The target is a response regulator receiver domain protein from Hoeflea.

Target sequence: MLNLLLIDDDPNQHKILSCFLRKKYGADADFTSALDLDEALAHLAGQSFDVIFLDNRLPPYSDFTETIGGIVDISPDSDIYLISADRDKVSLNLCKSHGIVEMIDKFELREAVSEGLLG

Starting minibinder sequence: SNFTPEVLRDLEYFKKKIEKAKTKEEFLDIAEQIQDQAAEANDKGATDEELEAFYDLVRWANQKAKKA

All structures and outcomes here are computed predictions, not measurements.

Is the binder predicted to bind the target better with Q35D+D43Y?

Prediction: No, far worse. In the starting binder's second helix, Q35 hydrogen-bonds to target Q13 and rests against target I16 and F107, while D43 forms a salt bridge with target K15. The mutant cannot be placed reliably. A charge beside hydrophobic residues, the loss of an ion pair, or both could be responsible. The starting design remains the incumbent, the best so far.

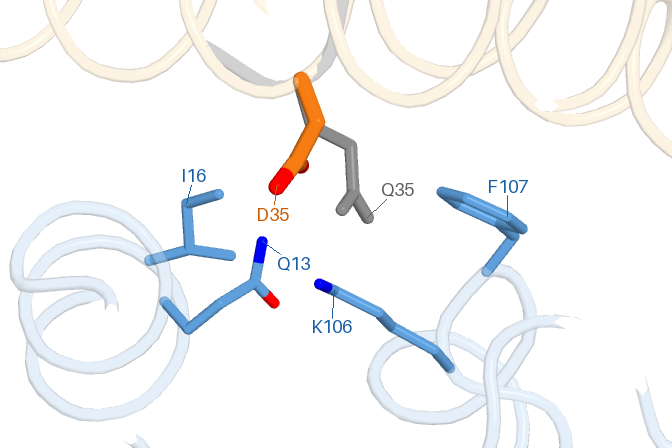
Q35D overlaid on the earlier pose, with the old side chain gray, the new one orange, and target Q13, I16, K106 and F107 blue. In every panel, a dashed line is a polar contact in that particular model; the text follows the consensus of the predictions, so the two can differ.

Up, down, or flat: binding after E52D?

Prediction: Up. This third-helix residue forms a salt bridge with target R110 both before and after it is shortened. Elsewhere, binder Q35 loses its hydrogen bond to target Q13, so the contacts do not explain the gain. E52D is carried forward.

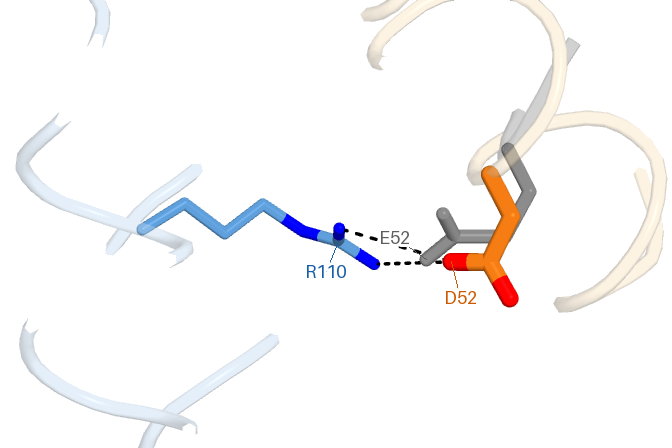
E52D beside target R110.

What is the expected binding outcome of A39G?

Prediction: Probably much diminished binding. The methyl group of binder A39, in the second helix, fits against target N12 and I16, whereas glycine only grazes target K15 and I16. Removing the methyl likely costs both packing and helix stability. Alanine stays.

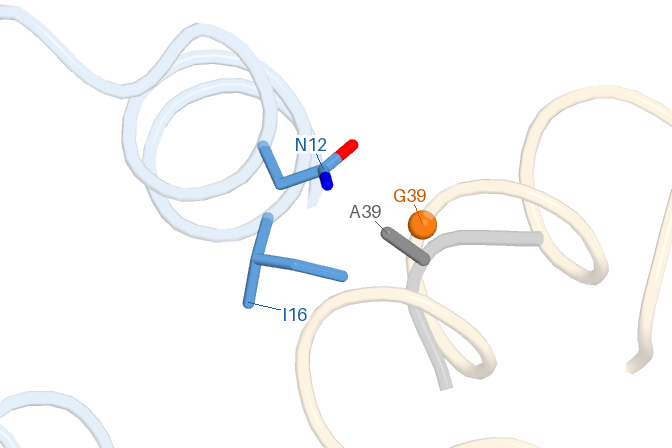
A39G with target N12 and I16.

Might the L51Y mutant be expected to bind the target more poorly?

Prediction: Yes, far poorer binding is expected. Binder L51, in the third helix, makes only glancing contact with target K23, yet the mutant has no dependable bound arrangement. So small a contact hardly explains the drop; perhaps the bulky ring disturbs how the helices sit. Leucine is retained.

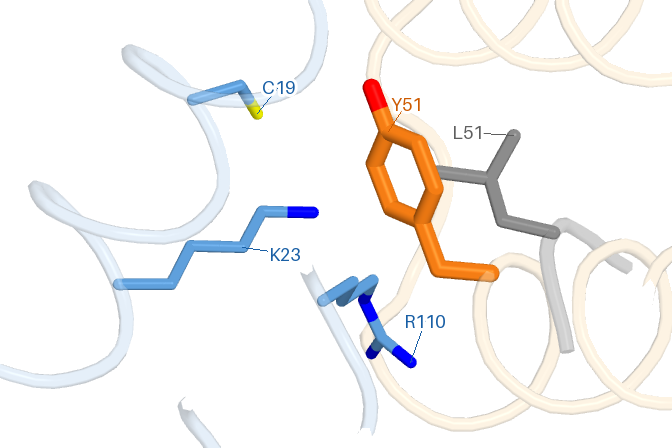
L51Y near target C19, K23 and R110.

How does Q35M+Y55F stack up against the incumbent on binding?

Prediction: Ahead of it. Binder residue 35 still lies against target F107, and the ring at 55, in the third helix, still meets target I16 and R110. Binder K66 loses its salt bridge to target D105. Shedding polar groups may suit this largely hydrophobic patch, though neither substitution can be credited alone. Both enter the incumbent.

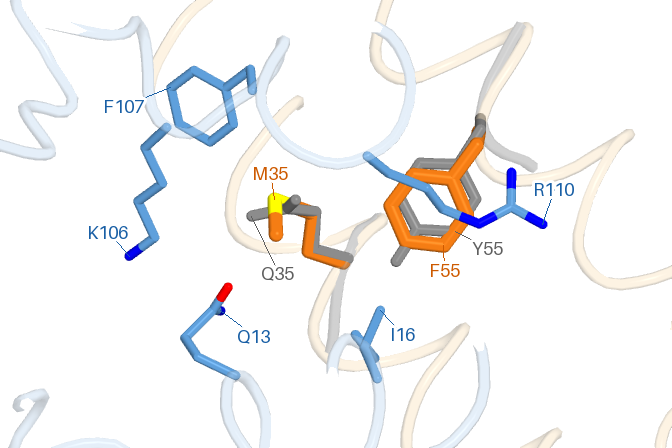
Q35M+Y55F with target Q13, I16, K106, F107 and R110.

Is L28K+L51M expected to be a poorer binder than the incumbent?

Prediction: Yes, a much poorer one. Binder L28, in the second helix, leans on target D86 and F107. Lysine keeps the F107 contact, pairs with D86 and hydrogen-bonds to the backbone of target A85. However, binder K24 loses its salt bridges to target D86 and D88, and binder E32 comes away from F107. The new lysine may compete with K24. Binder residue 51 has no lasting target contact in either form, but methionine could affect the fold. Neither substitution is kept.

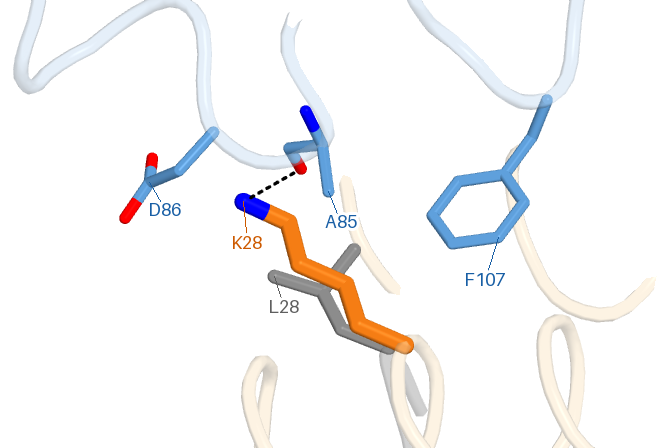
L28K with target A85, D86 and F107.

Does M35S+K66H give better predicted binding?

Prediction: No, far worse. In the incumbent, M35 touches target F107, and K66, near the end of the third helix, pairs with target E108. No trustworthy pose emerges for the mutant. Serine may be too short to reach the ring, and mostly neutral histidine is a poor stand-in for lysine's charge. The incumbent stands.

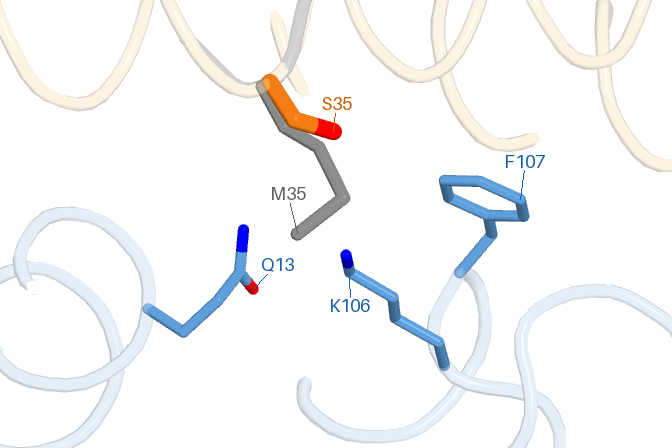
M35S overlaid on the earlier pose, with target Q13, K106 and F107.

Does binding go up, go down, or stay flat after M35E+F55L?

Prediction: Down, by a large margin. Binder M35 covers target F107, and binder F55 sits against target I16 and R110. The mutant's placement is uncertain, but glutamate would bring charge to this hydrophobic patch while leucine would offer less packing surface. Either could hurt, and both are dropped.

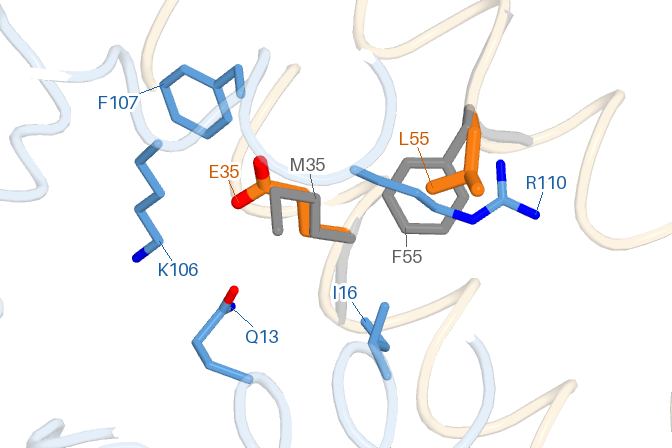
M35E+F55L overlaid on the earlier pose, with target Q13, I16, K106, F107 and R110.

What should happen to binding with N62E?

Prediction: It probably falls sharply. Binder N62, in the third helix, hydrogen-bonds to target D105 and E108 and touches target F107. The mutant yields no reliable complex. A likely cause is that glutamate cannot donate hydrogen bonds as the amide does, and would repel those acidic neighbours. N62 stays.

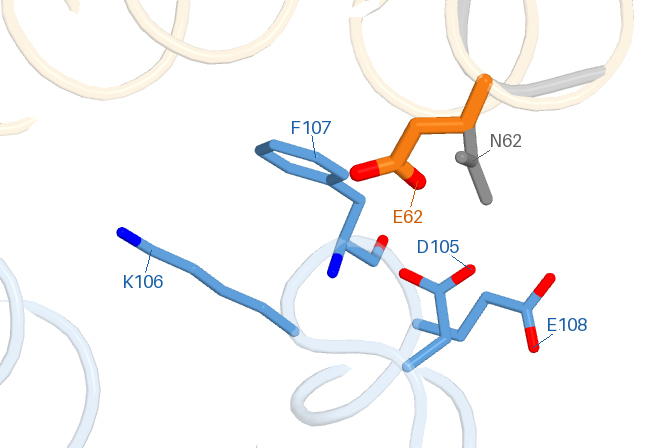
N62E overlaid on the earlier pose, with target D105, K106, F107 and E108.

Might L28A+V58L be expected to weaken binding?

Prediction: Yes, greatly. Binder L28 and V58 meet target F107 from the second and third helices respectively, and the mutant cannot be positioned with confidence. Shrinking one side chain and enlarging the other may spoil the fit around that ring, though their effects cannot be separated. The incumbent is unchanged.

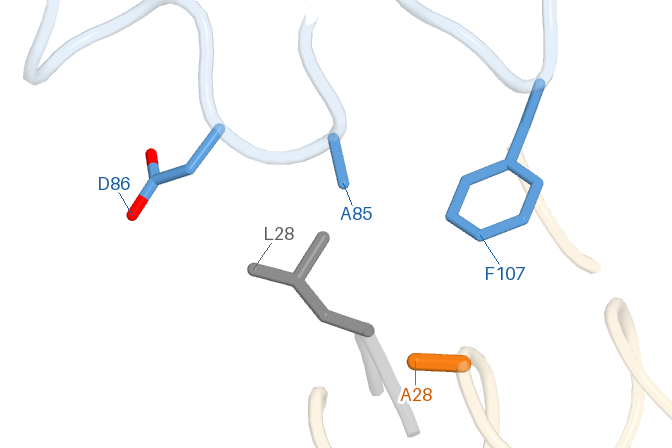
L28A with target A85, D86 and F107.

How does N42I compare with the incumbent on binding?

Prediction: It comes out ahead. Binder N42, in the second helix, only brushes target K15 and C19. Isoleucine settles against both and against target I16, plausibly extending the hydrophobic contact into a spot that the small polar side chain leaves underused. N42I is carried forward.

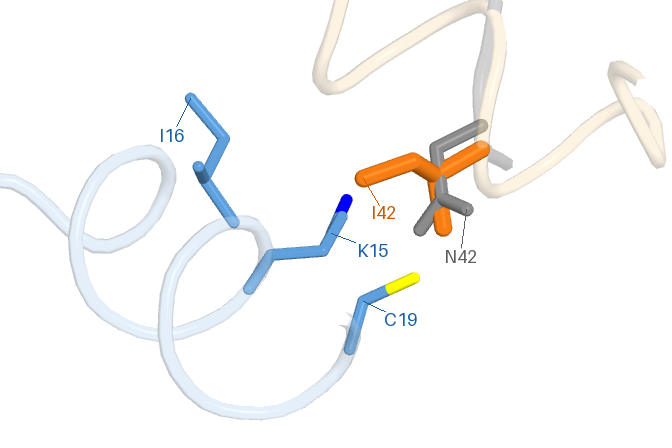
N42I with target K15, I16 and C19.

Is the E32Q+M35Q mutant a poorer binder than the incumbent?

Prediction: No, it should be a better one. Binder E32, in the second helix, pairs with target K106 but lies close to the like charge of target D10. Glutamine removes that conflict and hydrogen-bonds to K106. Returning binder residue 35 to glutamine preserves packing with target I16 and F107 and adds a hydrogen bond to target Q13.

The third helix adjusts too: binder D52 gains a salt bridge to target K23 and a backbone hydrogen bond with target R110, and binder F55 reaches target F20. Binder D48 leaves K23, and binder N62 loses its hydrogen bond to target E108. Either substitution may drive the gain, and both are adopted.

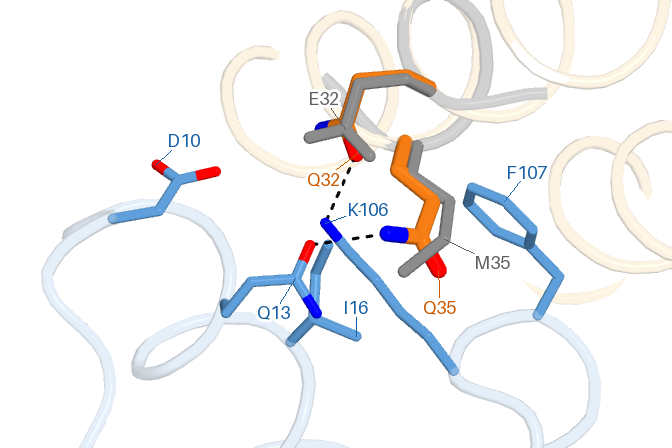
E32Q+M35Q with target D10, Q13, I16, K106 and F107.

Is the binder expected to hold the target better with K24H?

Prediction: No, about the same. Binder K24, early in the second helix, forms salt bridges with target D86 and D88. Histidine instead hydrogen-bonds to D86, while binder R59 gains contact with target E111. The full positive charge appears dispensable here, but with no gain the incumbent keeps K24.

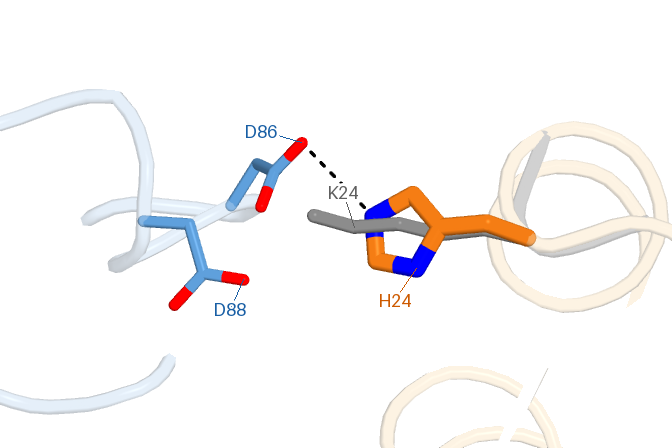
K24H with target D86 and D88.

Up, down, or flat: binding after A39E+D48Q?

Prediction: Far down. Glutamate at binder position 39 keeps alanine's contacts with target N12 and I16 and adds a salt bridge to target K15. At 48, in the third helix, a salt bridge to target R22 gives way to faint contact with target K23 and R110. Binder N62 regains its bond to target E108, but binder Q35 leaves I16, and binder D52 loses its K23 pairing and backbone bond with R110. Crowding at 39 or lost charge at 48 may outweigh the additions. Neither is kept.

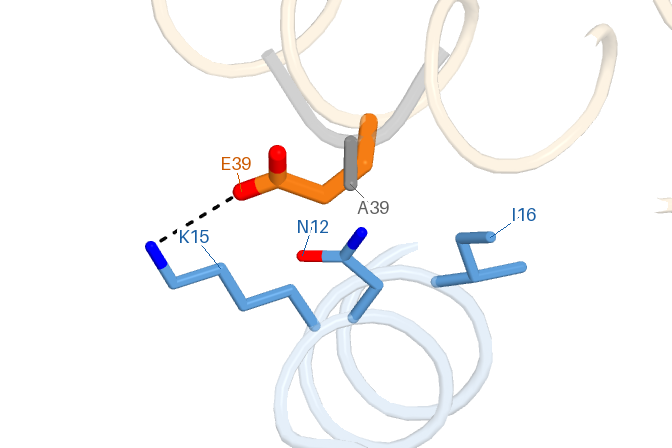
A39E with target N12, K15 and I16.

What binding outcome is expected from L28F?

Prediction: Probably little change. Phenylalanine preserves leucine's contacts with target D86 and F107 and reaches target R87, and binder N62 bonds to target E108. Meanwhile, binder K24 loses its salt bridges and binder A39 parts from target I16. Gains and losses seem to cancel, so L28 remains.

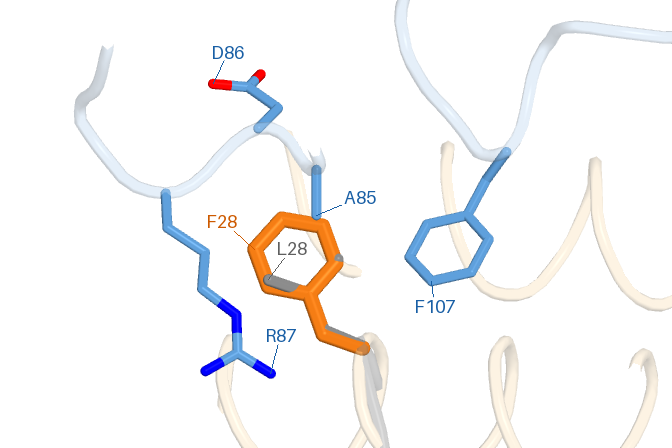
L28F with target A85, D86, R87 and F107.

Might Q35M+R59Y be expected to bind more poorly?

Prediction: No; binding should be similar. Methionine retains packing with target I16 and F107 but gives up the hydrogen bond to target Q13. In the third helix, binder R59 scarcely reaches target E111, whereas tyrosine lies against it and target E108. Binder N62 also bonds to E108. The substitutions may offset each other or each matter little, and the incumbent stands.

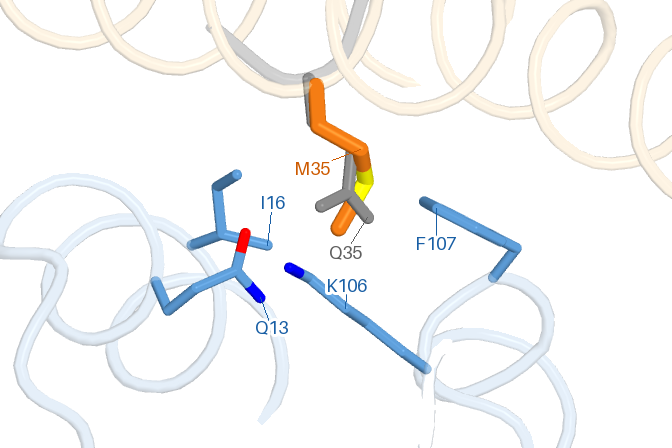
Q35M with target Q13, I16, K106 and F107.

Where does Q35I stand against the incumbent on binding?

Prediction: Behind it. Isoleucine touches target Q13, I16 and F107 but lacks glutamine's hydrogen bond. Binder Q32 gains a bond to target D10, and binder D48 meets target K23. However, binder F55 leaves target F20, and target R110 loses its backbone bond with binder D52 and its salt bridge with binder D56. Since unbranched methionine appears tolerated, branching near the backbone may be unsettling the fit. Q35 stays.

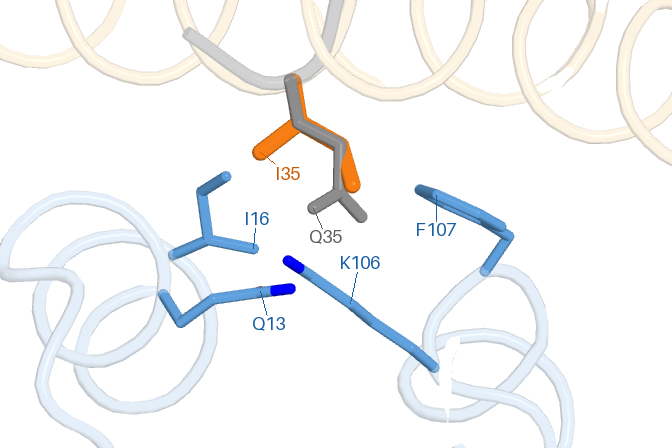
Q35I with target Q13, I16, K106 and F107.

Is Q35R+N62Y a poorer binder of the target than the incumbent?

Prediction: No, it should be roughly equivalent. Arginine keeps glutamine's contacts with target Q13, I16 and F107. It also touches target K106 and bonds to its backbone, at the price of bringing like charges together. Tyrosine preserves asparagine's hydrogen bond to target D105 and spreads over target D105, F107 and E108. Binder L28 loses contact with target D86, and binder K66 loses its pairing with D105, perhaps balancing the gains. The incumbent is retained.

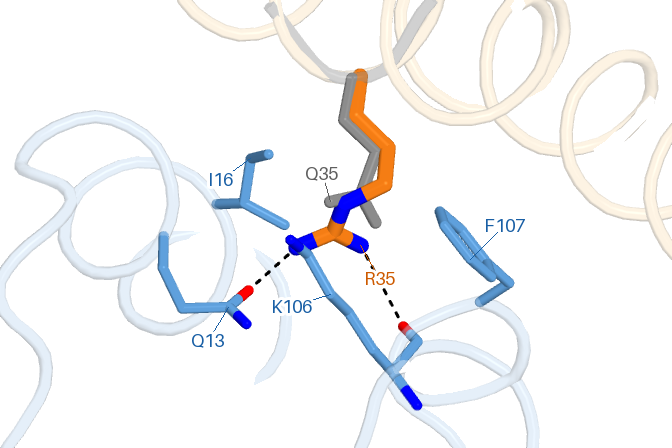
Q35R with target Q13, I16, K106 and F107.

The best design overall carries E32Q+N42I+E52D+Y55F. It is predicted to bind far better than the start, with a confidently modelled interface.

Final sequence: SNFTPEVLRDLEYFKKKIEKAKTKEEFLDIAQQIQDQAAEAIDKGATDEELDAFFDLVRWANQKAKKA

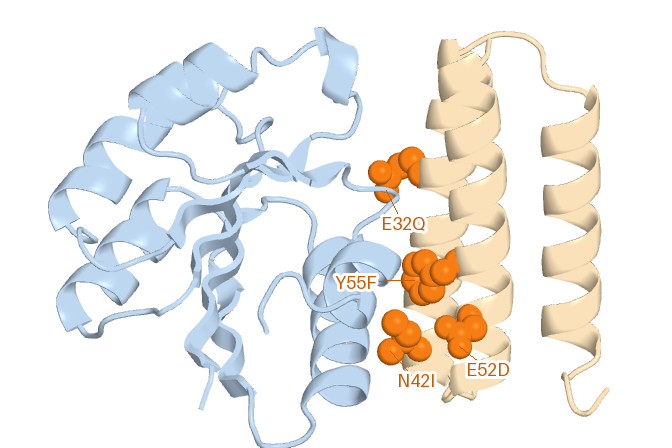
The final complex, with the target pale blue, the binder pale orange, and side chains that differ from the start as orange spheres.

The predictions favor a binder that closely covers target F107 and I16. Binder L28, A31 and V58 supply nonpolar packing around F107, while a small A39, an aliphatic I42 and an aromatic F55 gather around I16. Between these groups, binder position 35 favors a long, unbranched, non-acidic side chain. Glutamine both packs and bonds to target Q13, and methionine and arginine appear tolerated in the combinations tried.

Around this core, the favored design has a neutral amide at 32 near target D10 and K106, and a hydrogen-bond donor at 62 facing target D105. Its acidic residues at 43, 48, 52 and 56 face target K15, R22, K23 and R110, with aspartate preferred to glutamate at 52. Binder positions 24 and 59 seem more forgiving.

On the binder, the predictions argue against isoleucine at 35, glycine at 39, tyrosine at 51 and glutamate at 62. Acids or serine at 35, lysine or alanine at 28, and glutamate at 39 also look risky, although each appears only alongside another substitution that may account for the loss.